# Mutating a helical minibinder against TerB

The binder covered a mostly helical surface of the tellurite resistance protein TerB from Enhygromyxa salina, where nonpolar side chains lie among several arginines. The 67-residue minibinder met this surface with its first and third helices.

Target sequence: MAERDRILASLRVWVATAWADGTIADPERAALRRLIGYAQISEAEKAEAQTWLDSPINLEVGDLHELSLVRRQFIYRVAAALTRVDDNVDSAERALLDKLRAALDVDPGEAAEPDPE

Starting binder: DDEDEEIKILLRIARELLSILKRIVKDSDDPEKREELIEPIAEVLERPTNPEELVEEILKIAFQYFL

Computed backbone of the complex, before any changes:
Amino acid sequence: MAERDRILASLRVWVATAWADGTIADPERAALRRLIGYAQISEAEKAEAQTWLDSPINLEVGDLHELSLVRRQFIYRVAAALTRVDDNVDSAERALLDKLRAALDVDPGEAAEPDPE
Amino acid sequence: DDEDEEIKILLRIARELLSILKRIVKDSDDPEKREELIEPIAEVLERPTNPEELVEEILKIAFQYFL
């Protein structure tokens, strides 16, 4: 699987996560636009990903489950960070994160990184 | 306001990315990979940058490390 395909699939997962309750708040949408803009993918791929912010998309993990543990954890942790806009996670977002964690076969990240800095 | 919330989200993402990158460095037994990550991260953290540039620099490192 090409690196750009992995990046694009990861972006799709993050956008789908943001749609978990059927909406994306304006600050969350703006943050996702920046994430997409920073990705090392083609301009055509960036344009496609930007369209995902306009209407809900389904969570699709695809071949991402084949990635190394570190990469799968990275995908999950960013998704989790996106759902905690105000430190609250509603039931729809939690259910989606649980589905994502299971599909990626990752630990739920019980221990926050112990680095206090 | 909305800009404050956007910046909070970006910083939260950057914090998660730093945590994972730090774990890669800690768990790696490849000294070259450690230096590949430690020096760029330290350089970004030492520079006075606005939150948006901080996130951009961290994301570039993370995307590069994904291959």
């Amino acid at each position: 699987m090409a690196e750009r395909d992995r990046i694009l699939a990861s972006l799709r997962v993050w956008v789908a996560t943001a749609w978990a309750d059927g909406t994306i708040a304006d600050p969350e949408r703006a943050a996702l636009r920046r994430l997409i803009g920073y990705a090392q993918i083609s301009e055509a791929e960036k344009a496609e990903a930007q369209t995902w912010l306009d209407s809900p998309i389904n969570l699709e993990v695809g071949d991402l489950h084949e990635l190394s543990l570190v990469r799968r954890q990275f995908i999950y942790r960013v998704a989790a960070a996106l759902t905690r806009v105000d430190d609250n996670v509603d039931s729809a977002e939690r259910a989606l994160l649980d589905k994502l964690r299971a599909a990626l076969d990752v630990d739920p990240g019980e221990a926050a990184e112990p680095d206090p800095e | 306001d909305d800009e404050d919330e956007e910046i909070k989200i970006l910083l939260r993402i950057a914090r998660e990315l730093l945590s994972i990158l730090k774990r890669i460095v800690k768990d790696s037994d490849d000294p070259e990979k450690r230096e590949e990550l430690i020096e760029p991260i330290a350089e970004v953290l030492e520079r006075p940058t606005n939150p948006e540039e901080l996130v951009e620099e961290i994301l570039k490192i993370a995307f590069q490390y994904f291959l």

All structures and binding effects described here were computed, and none was measured. Each variant was compared with the parent sequence, meaning the best design up to that point. Mutations always refer to the binder.

## I9K+E16Y+K60G

Binder I9 lay against target P27, E28, A31 and V85, binder E16 formed a salt bridge with target R77, and binder K60 had no steady contact. Introduced together, these mutations were a large setback for predicted binding.

No reliable pose emerged. Placing a charge in a largely nonpolar site, removing a salt bridge and putting glycine in a helix could each have contributed.

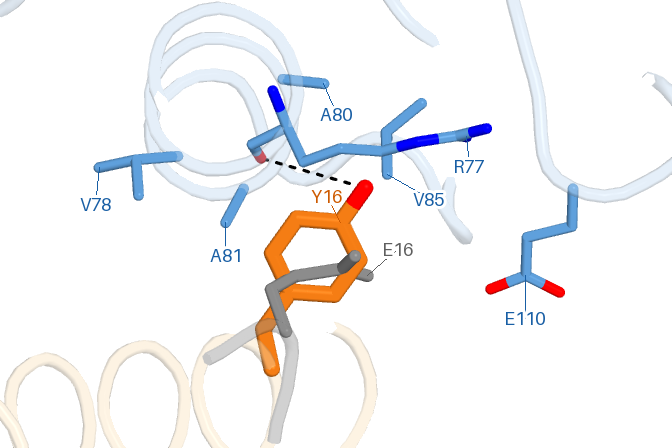
E16Y near target R77, V78 and A81, with the old side chain in gray, the new one in orange and target residues in blue. Each close-up shows one of several predicted models, with close polar atoms joined by dashes; some don't hold up in repeat predictions, and the text doesn't count them.

## E6W+F63S+F66E

Binder E6 touched target A30 and A31 and paired with R34. Binder F63 rested on target I7, Y38 and A39, and binder F66 on target R71 and F74. The mutations spared predicted affinity, and the parent sequence stayed.

The tryptophan spread across target P27, A30, A31 and R34, while the serine met Q40 and the glutamate sat near the like-charged target E3. The added aromatic surface may have offset the loss of both phenylalanines.

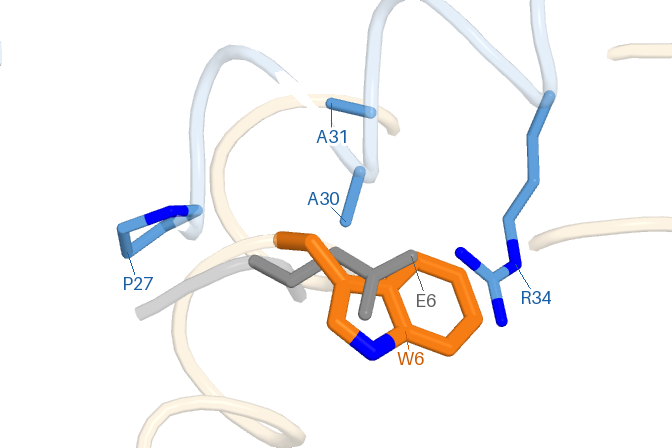
E6W beside target P27, A30, A31 and R34.

## E6A+I20F

Binder E6 again started against target A30, A31 and R34, while binder I20 leaned on target F74 and R77. This variant was predicted to bind more strongly and became the parent sequence.

The alanine kept both target alanines in contact, and binder E3 took up a salt bridge with target R34. The phenylalanine reached target Q73 as well as F74 and R77. A broad ring plausibly suited those aromatic and long side chains, although neither mutation was tested alone.

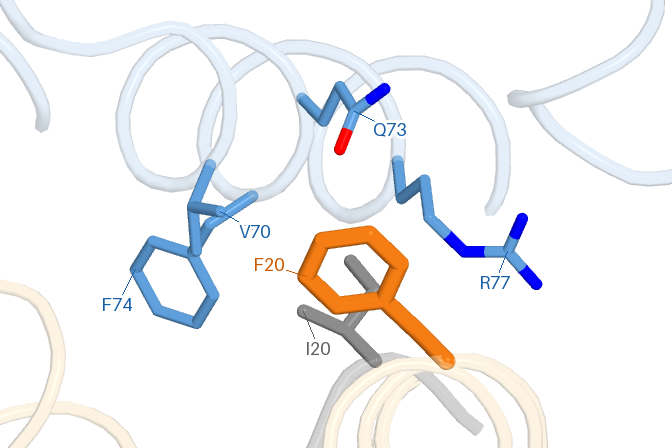
I20F among target V70, Q73, F74 and R77.

## L17Y+Q64N

Binder L17 had contacted target F74 and V78, whereas binder Q64 had no regular partner. For L17Y+Q64N, predicted binding was steady, and the pair was not kept.

The tyrosine retained target F74 but not V78, and the asparagine grazed Q40. Contacts gained along the first helix perhaps balanced those lost along the third.

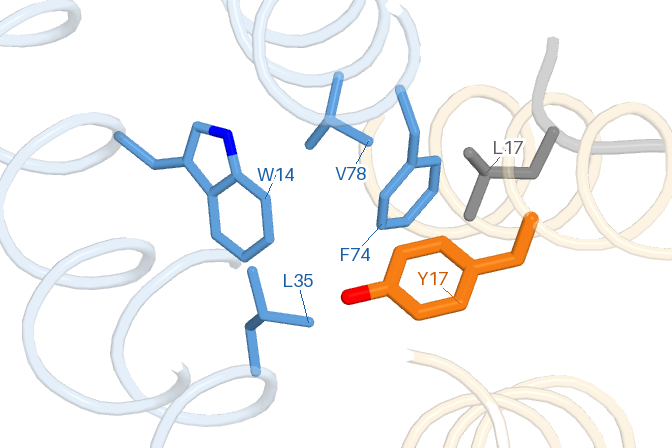
L17Y with target W14, L35, F74 and V78.

## S19E+F20R+L67I

Binder S19 made no steady contact, and binder F20 covered target Q73, F74 and R77. Terminal binder L67 touched target I7 and F74 and made a backbone hydrogen bond to R6. The set was neutral for modelled binding and was not adopted.

The arginine stayed against target F74 and hydrogen-bonded to Q73, possibly compensating for the ring. The isoleucine met target E3, with backbone hydrogen bonds to R6 and R71, and the glutamate found no partner.

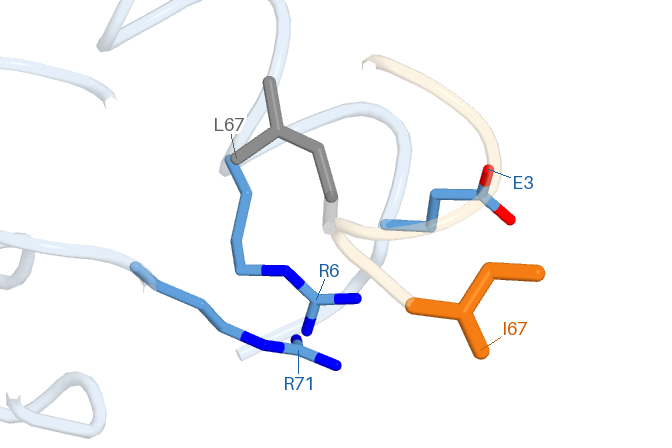
L67I near target E3, R6 and R71, with the old binder laid onto the new pose.

## D2V+I7L+L59I

Binder D2 sat against the like-charged target D26, binder I7 against target R34, and binder L59 against target L35 and Y38. The mutations boosted predicted affinity and were carried forward.

The valine still touched target D26, the leucine only brushed R34, and the isoleucine kept L35 and Y38. Binder L10 also reached target L35, and binder K60 reached target Y38. Relief of repulsion between the aspartates was a plausible cause, though the other mutations may have helped.

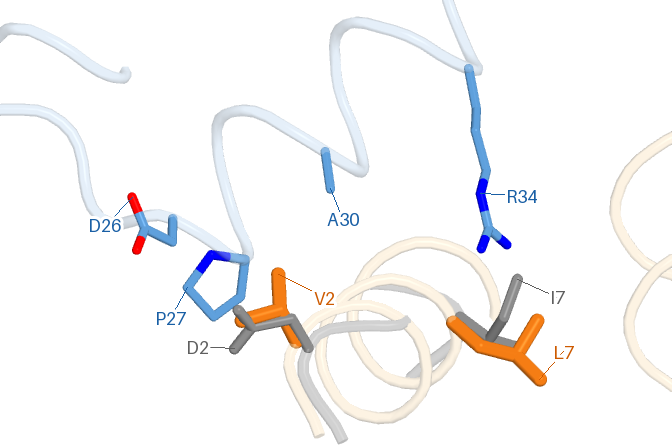
D2V and I7L near target D26, P27, A30 and R34.

## E3Q+F20M

Binder E3 was paired with target R34, and binder F20 now spanned target V70, Q73, F74 and R77. This variant was about equal to the parent sequence in computed binding and did not replace it.

The glutamine made only glancing contact with target A30 and R34, while the methionine preserved the ring's contacts except V70. The salt bridge therefore seemed dispensable here.

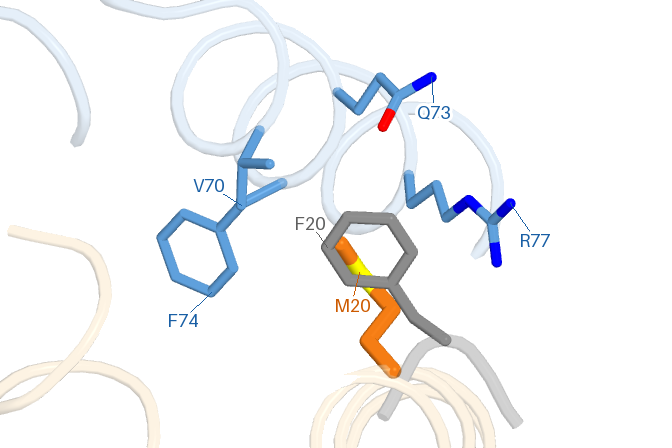
F20M against target V70, Q73, F74 and R77.

## R12G+F66W

Binder R12 lay along target A81, R84 and V85, hydrogen-bonding to the R84 backbone. Binder F66 touched target V70 and F74. Predicted binding held level, leaving the parent sequence unchanged.

The glycine scarcely reached target A81. The tryptophan, however, extended to target I7, S10, W14, F74 and I75 and hydrogen-bonded to S10. A gain at one site may have masked a loss at the other.

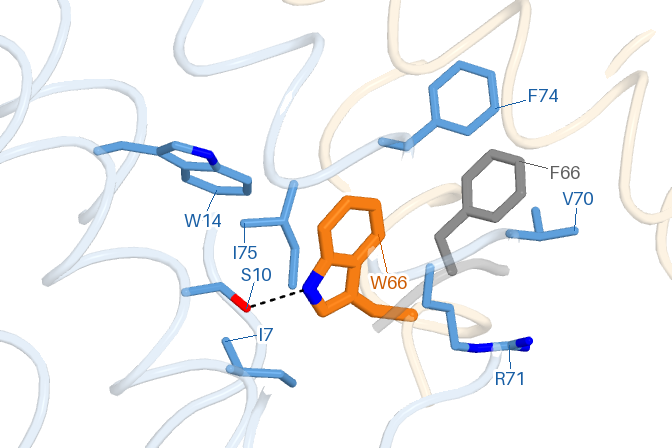
F66W among target I7, S10, W14, F74 and I75.

## E52M+E56D+F66K

Binder E52 formed a salt bridge with target R34, binder E56 touched target Y38, and binder F66 lay on target V70 and F74. Together, the mutations were a setback for predicted binding and were dropped.

The methionine rested against target R34, and the aspartate paired with R34 and hydrogen-bonded to Y38. The lysine left the nonpolar patch for target E3. That departure may have mattered, although glutamate at this position had been tolerated alongside different mutations.

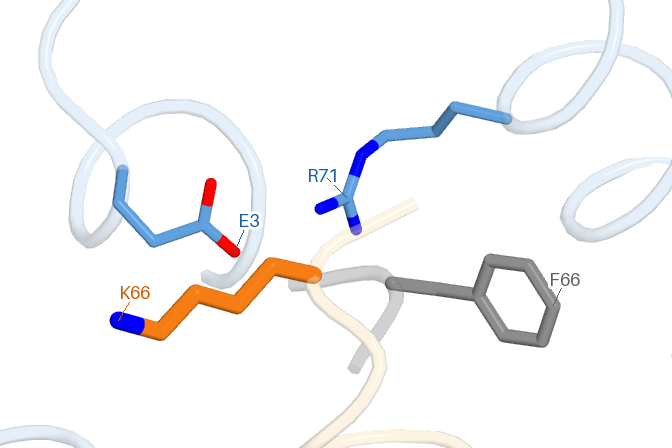
F66K near target E3 and R71, with the old binder laid onto the new pose.

## F20I+F63G+F66L

Binder F20 and F66 both contacted target V70 and F74, with F20 also reaching Q73 and R77. Binder F63 nestled among target W14, L35, Y38, A39 and F74. The mutations compromised predicted affinity and were not retained.

The isoleucine and leucine kept target F74 but lost V70, and the glycine merely skimmed Q40. Removing these rings together probably left too little nonpolar surface buried.

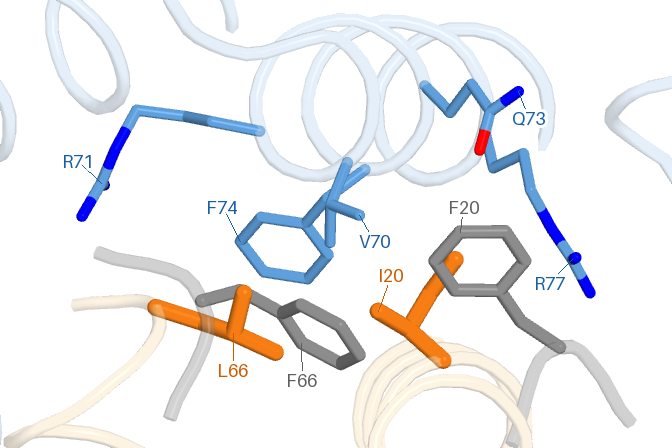
F20I and F66L around target V70, R71, F74 and R77.

## A6K+I9A+L17R

Binder A6 faced target A30 and A31, binder I9 touched target P27, E28, A31 and L82, and binder L17 met target F74. This variant was predicted to be a much weaker binder than the parent sequence and was discarded.

The complex could not be modelled with confidence. Shrinking the isoleucine while adding positive charges at nonpolar contacts near target arginines may have unseated the first helix.

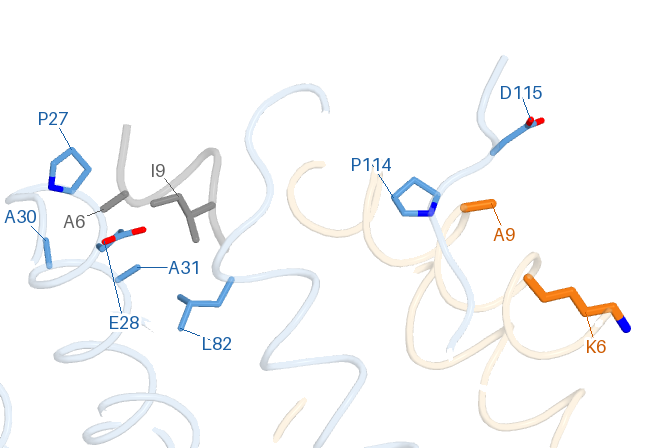
I9A and A6K near target P27, E28, A30 and A31, with the variant laid onto the earlier design's pose.

## A6M+L10K

Binder A6 sat against target A30 and A31, and binder L10 against target A31, R34 and L35. For this pair, predicted binding was lower, so the parent sequence stood.

The methionine added contact with target R34. The lysine hydrogen-bonded to target Y38 but gave up the leucine's packing and brought positive charge near R34. Since a bulky tryptophan had been accommodated at binder position 6, the lysine seemed the likelier cause.

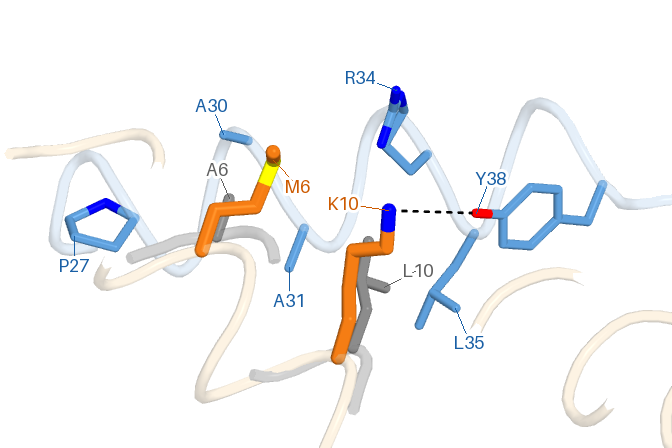
L10K and A6M with target A30, A31, R34, L35 and Y38.

## P51E+Y65H+F66Y

Binder P51 had no steady contact, binder Y65 grazed target R71, and binder F66 lay on target V70 and F74. Introduced into the binder, this set improved predicted binding and gave the next parent sequence.

The tyrosine preserved the ring's packing, and both it and the histidine made backbone hydrogen bonds to target R71. Binder L67 gained target W14, while the glutamate remained without a partner. A better-seated C-terminal end may explain the gain, which could not be assigned to one mutation.

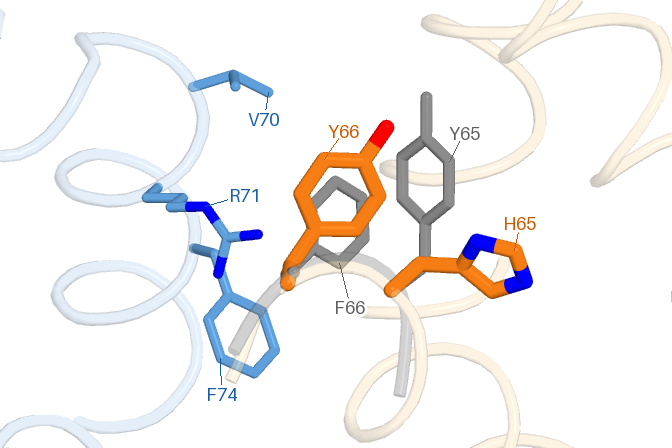
F66Y and Y65H beside target V70, R71 and F74.

## R12Y+F20M+S28L

Binder R12 hydrogen-bonded to the backbone of target A81 and R84, binder F20 covered target V70, F74 and R77, and binder S28 had no lasting contact. The mutations reduced predicted affinity and were set aside.

The tyrosine touched only target A81, the methionine traded V70 for Q73, and the leucine made no steady contact. The lost hydrogen bonds were a possible cause, though R12G had been tolerated when accompanied by F66W.

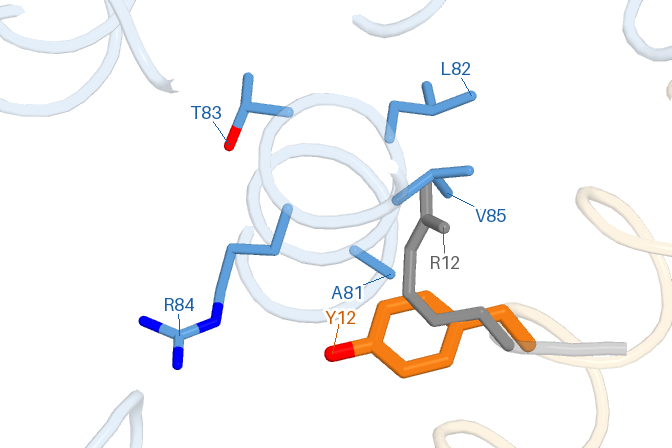
R12Y near target A81, L82, R84 and V85.

## I13V+R23E+D27V

Binder I13 contacted target A81 and L82. Binder R23 hydrogen-bonded to target Q73 near the like-charged R77, and binder D27 had no steady partner. This variant roughly matched the parent sequence in expected binding and was not kept.

Binder V13 retained both contacts, binder V27 made none, and the glutamate formed a salt bridge with target R77. Binder Y66 lost its backbone hydrogen bond to target R71, perhaps cancelling any benefit of the charge reversal.

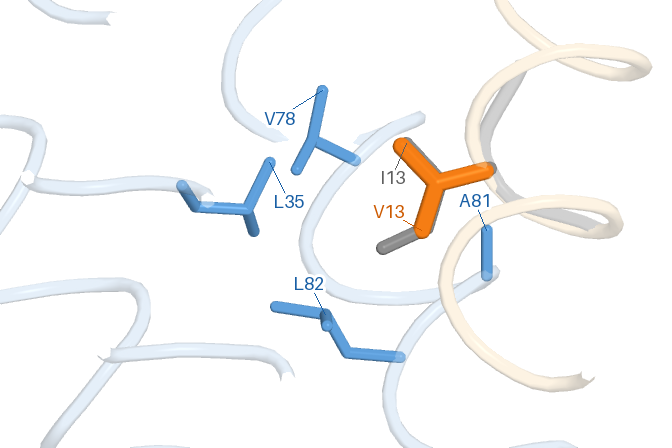
I13V with target L35, V78, A81 and L82.

## L7D+E16Y+Y66D

Binder L7 brushed target R34, and binder E16 touched target A81 and paired with R77. Binder Y66 covered target V70 and F74. For this combination, modelled binding was lower, and it was not carried forward.

Binder D7 paired with target R34, and binder D66 with target R6 and R71, close to the like-charged target E3. The new tyrosine lay against target R77, A81, E113 and P114. These contacts apparently did not repay the lost R77 salt bridge and aromatic packing.

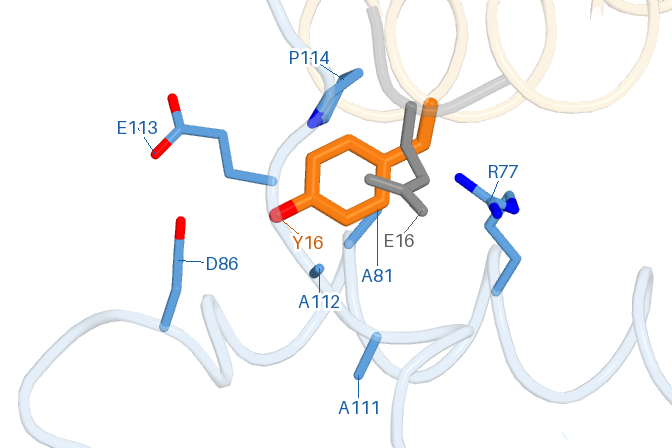
E16Y among target R77, A81, E113 and P114.

## L10F+K60R+F63H

Binder L10 touched target A31, R34 and L35, binder K60 touched target Y38, and binder F63 sat among target W14, L35, Y38 and F74. The mutations were a large setback for predicted binding and were rejected.

The phenylalanine lost target L35, and the arginine held no steady contact. The histidine hydrogen-bonded to the target Y38 backbone but no longer reached W14 or F74. Binder I13 also came away from target A81 and L82, suggesting that the bulkier residue at position 10 displaced the first helix.

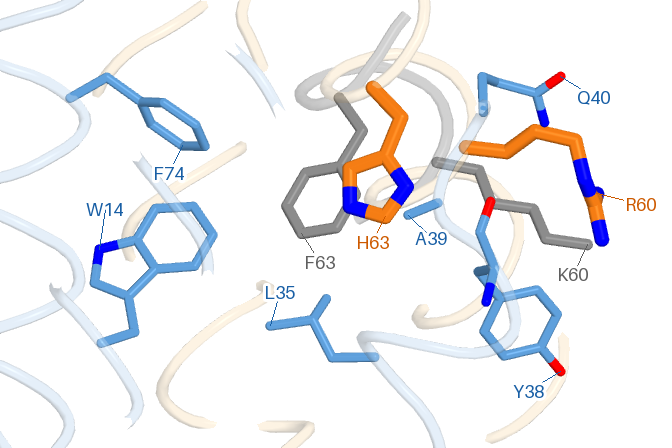
F63H and K60R near target W14, L35, Y38 and F74.

## The final design and what TerB favors

The best design combined E6A+I20F, D2V+I7L+L59I and P51E+Y65H+F66Y. It was predicted to bind far better than the starting binder, with a confidently modelled interface.

Final binder: DVEDEALKILLRIARELLSFLKRIVKDSDDPEKREELIEPIAEVLERPTNEEELVEEIIKIAFQHYL

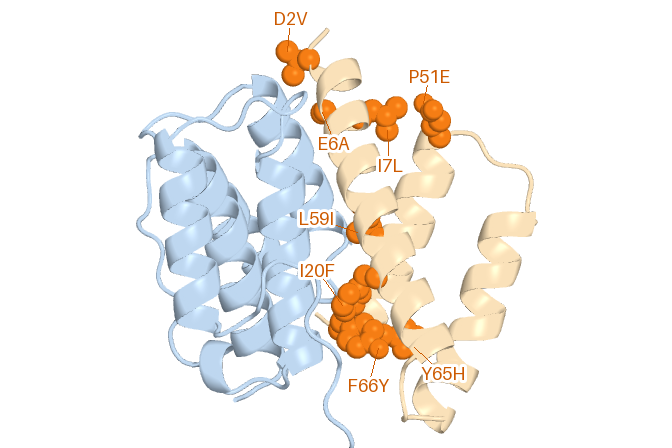
The final complex, with the target in pale blue, the binder in pale orange and side chains that differ from the start as orange spheres.

The predictions favored a nonpolar stripe on the binder's first helix: small A6 against target A30 and A31, aliphatic I9 and L10 around target A31, isoleucine or valine at 13 against target A81 and L82, and uncharged L17 against target F74. They also favored binder F20, F63 and Y66 as rings surrounding target F74, with binder I59 against target L35 and Y38, although some substitutions of those rings were tolerated.

At the edges, the preferred design had binder E16 paired with target R77, binder R12 bonded to the target backbone at A81 and R84, the binder's C-terminal backbone bonded to target R6 and R71, and a neutral residue facing target D26.

The predictions argued against lysine or alanine at binder position 9, lysine or phenylalanine at 10, tyrosine at 16, and trading nonpolar packing for extra salt bridges. Because mutations always came in groups, each single-position preference remains an inference.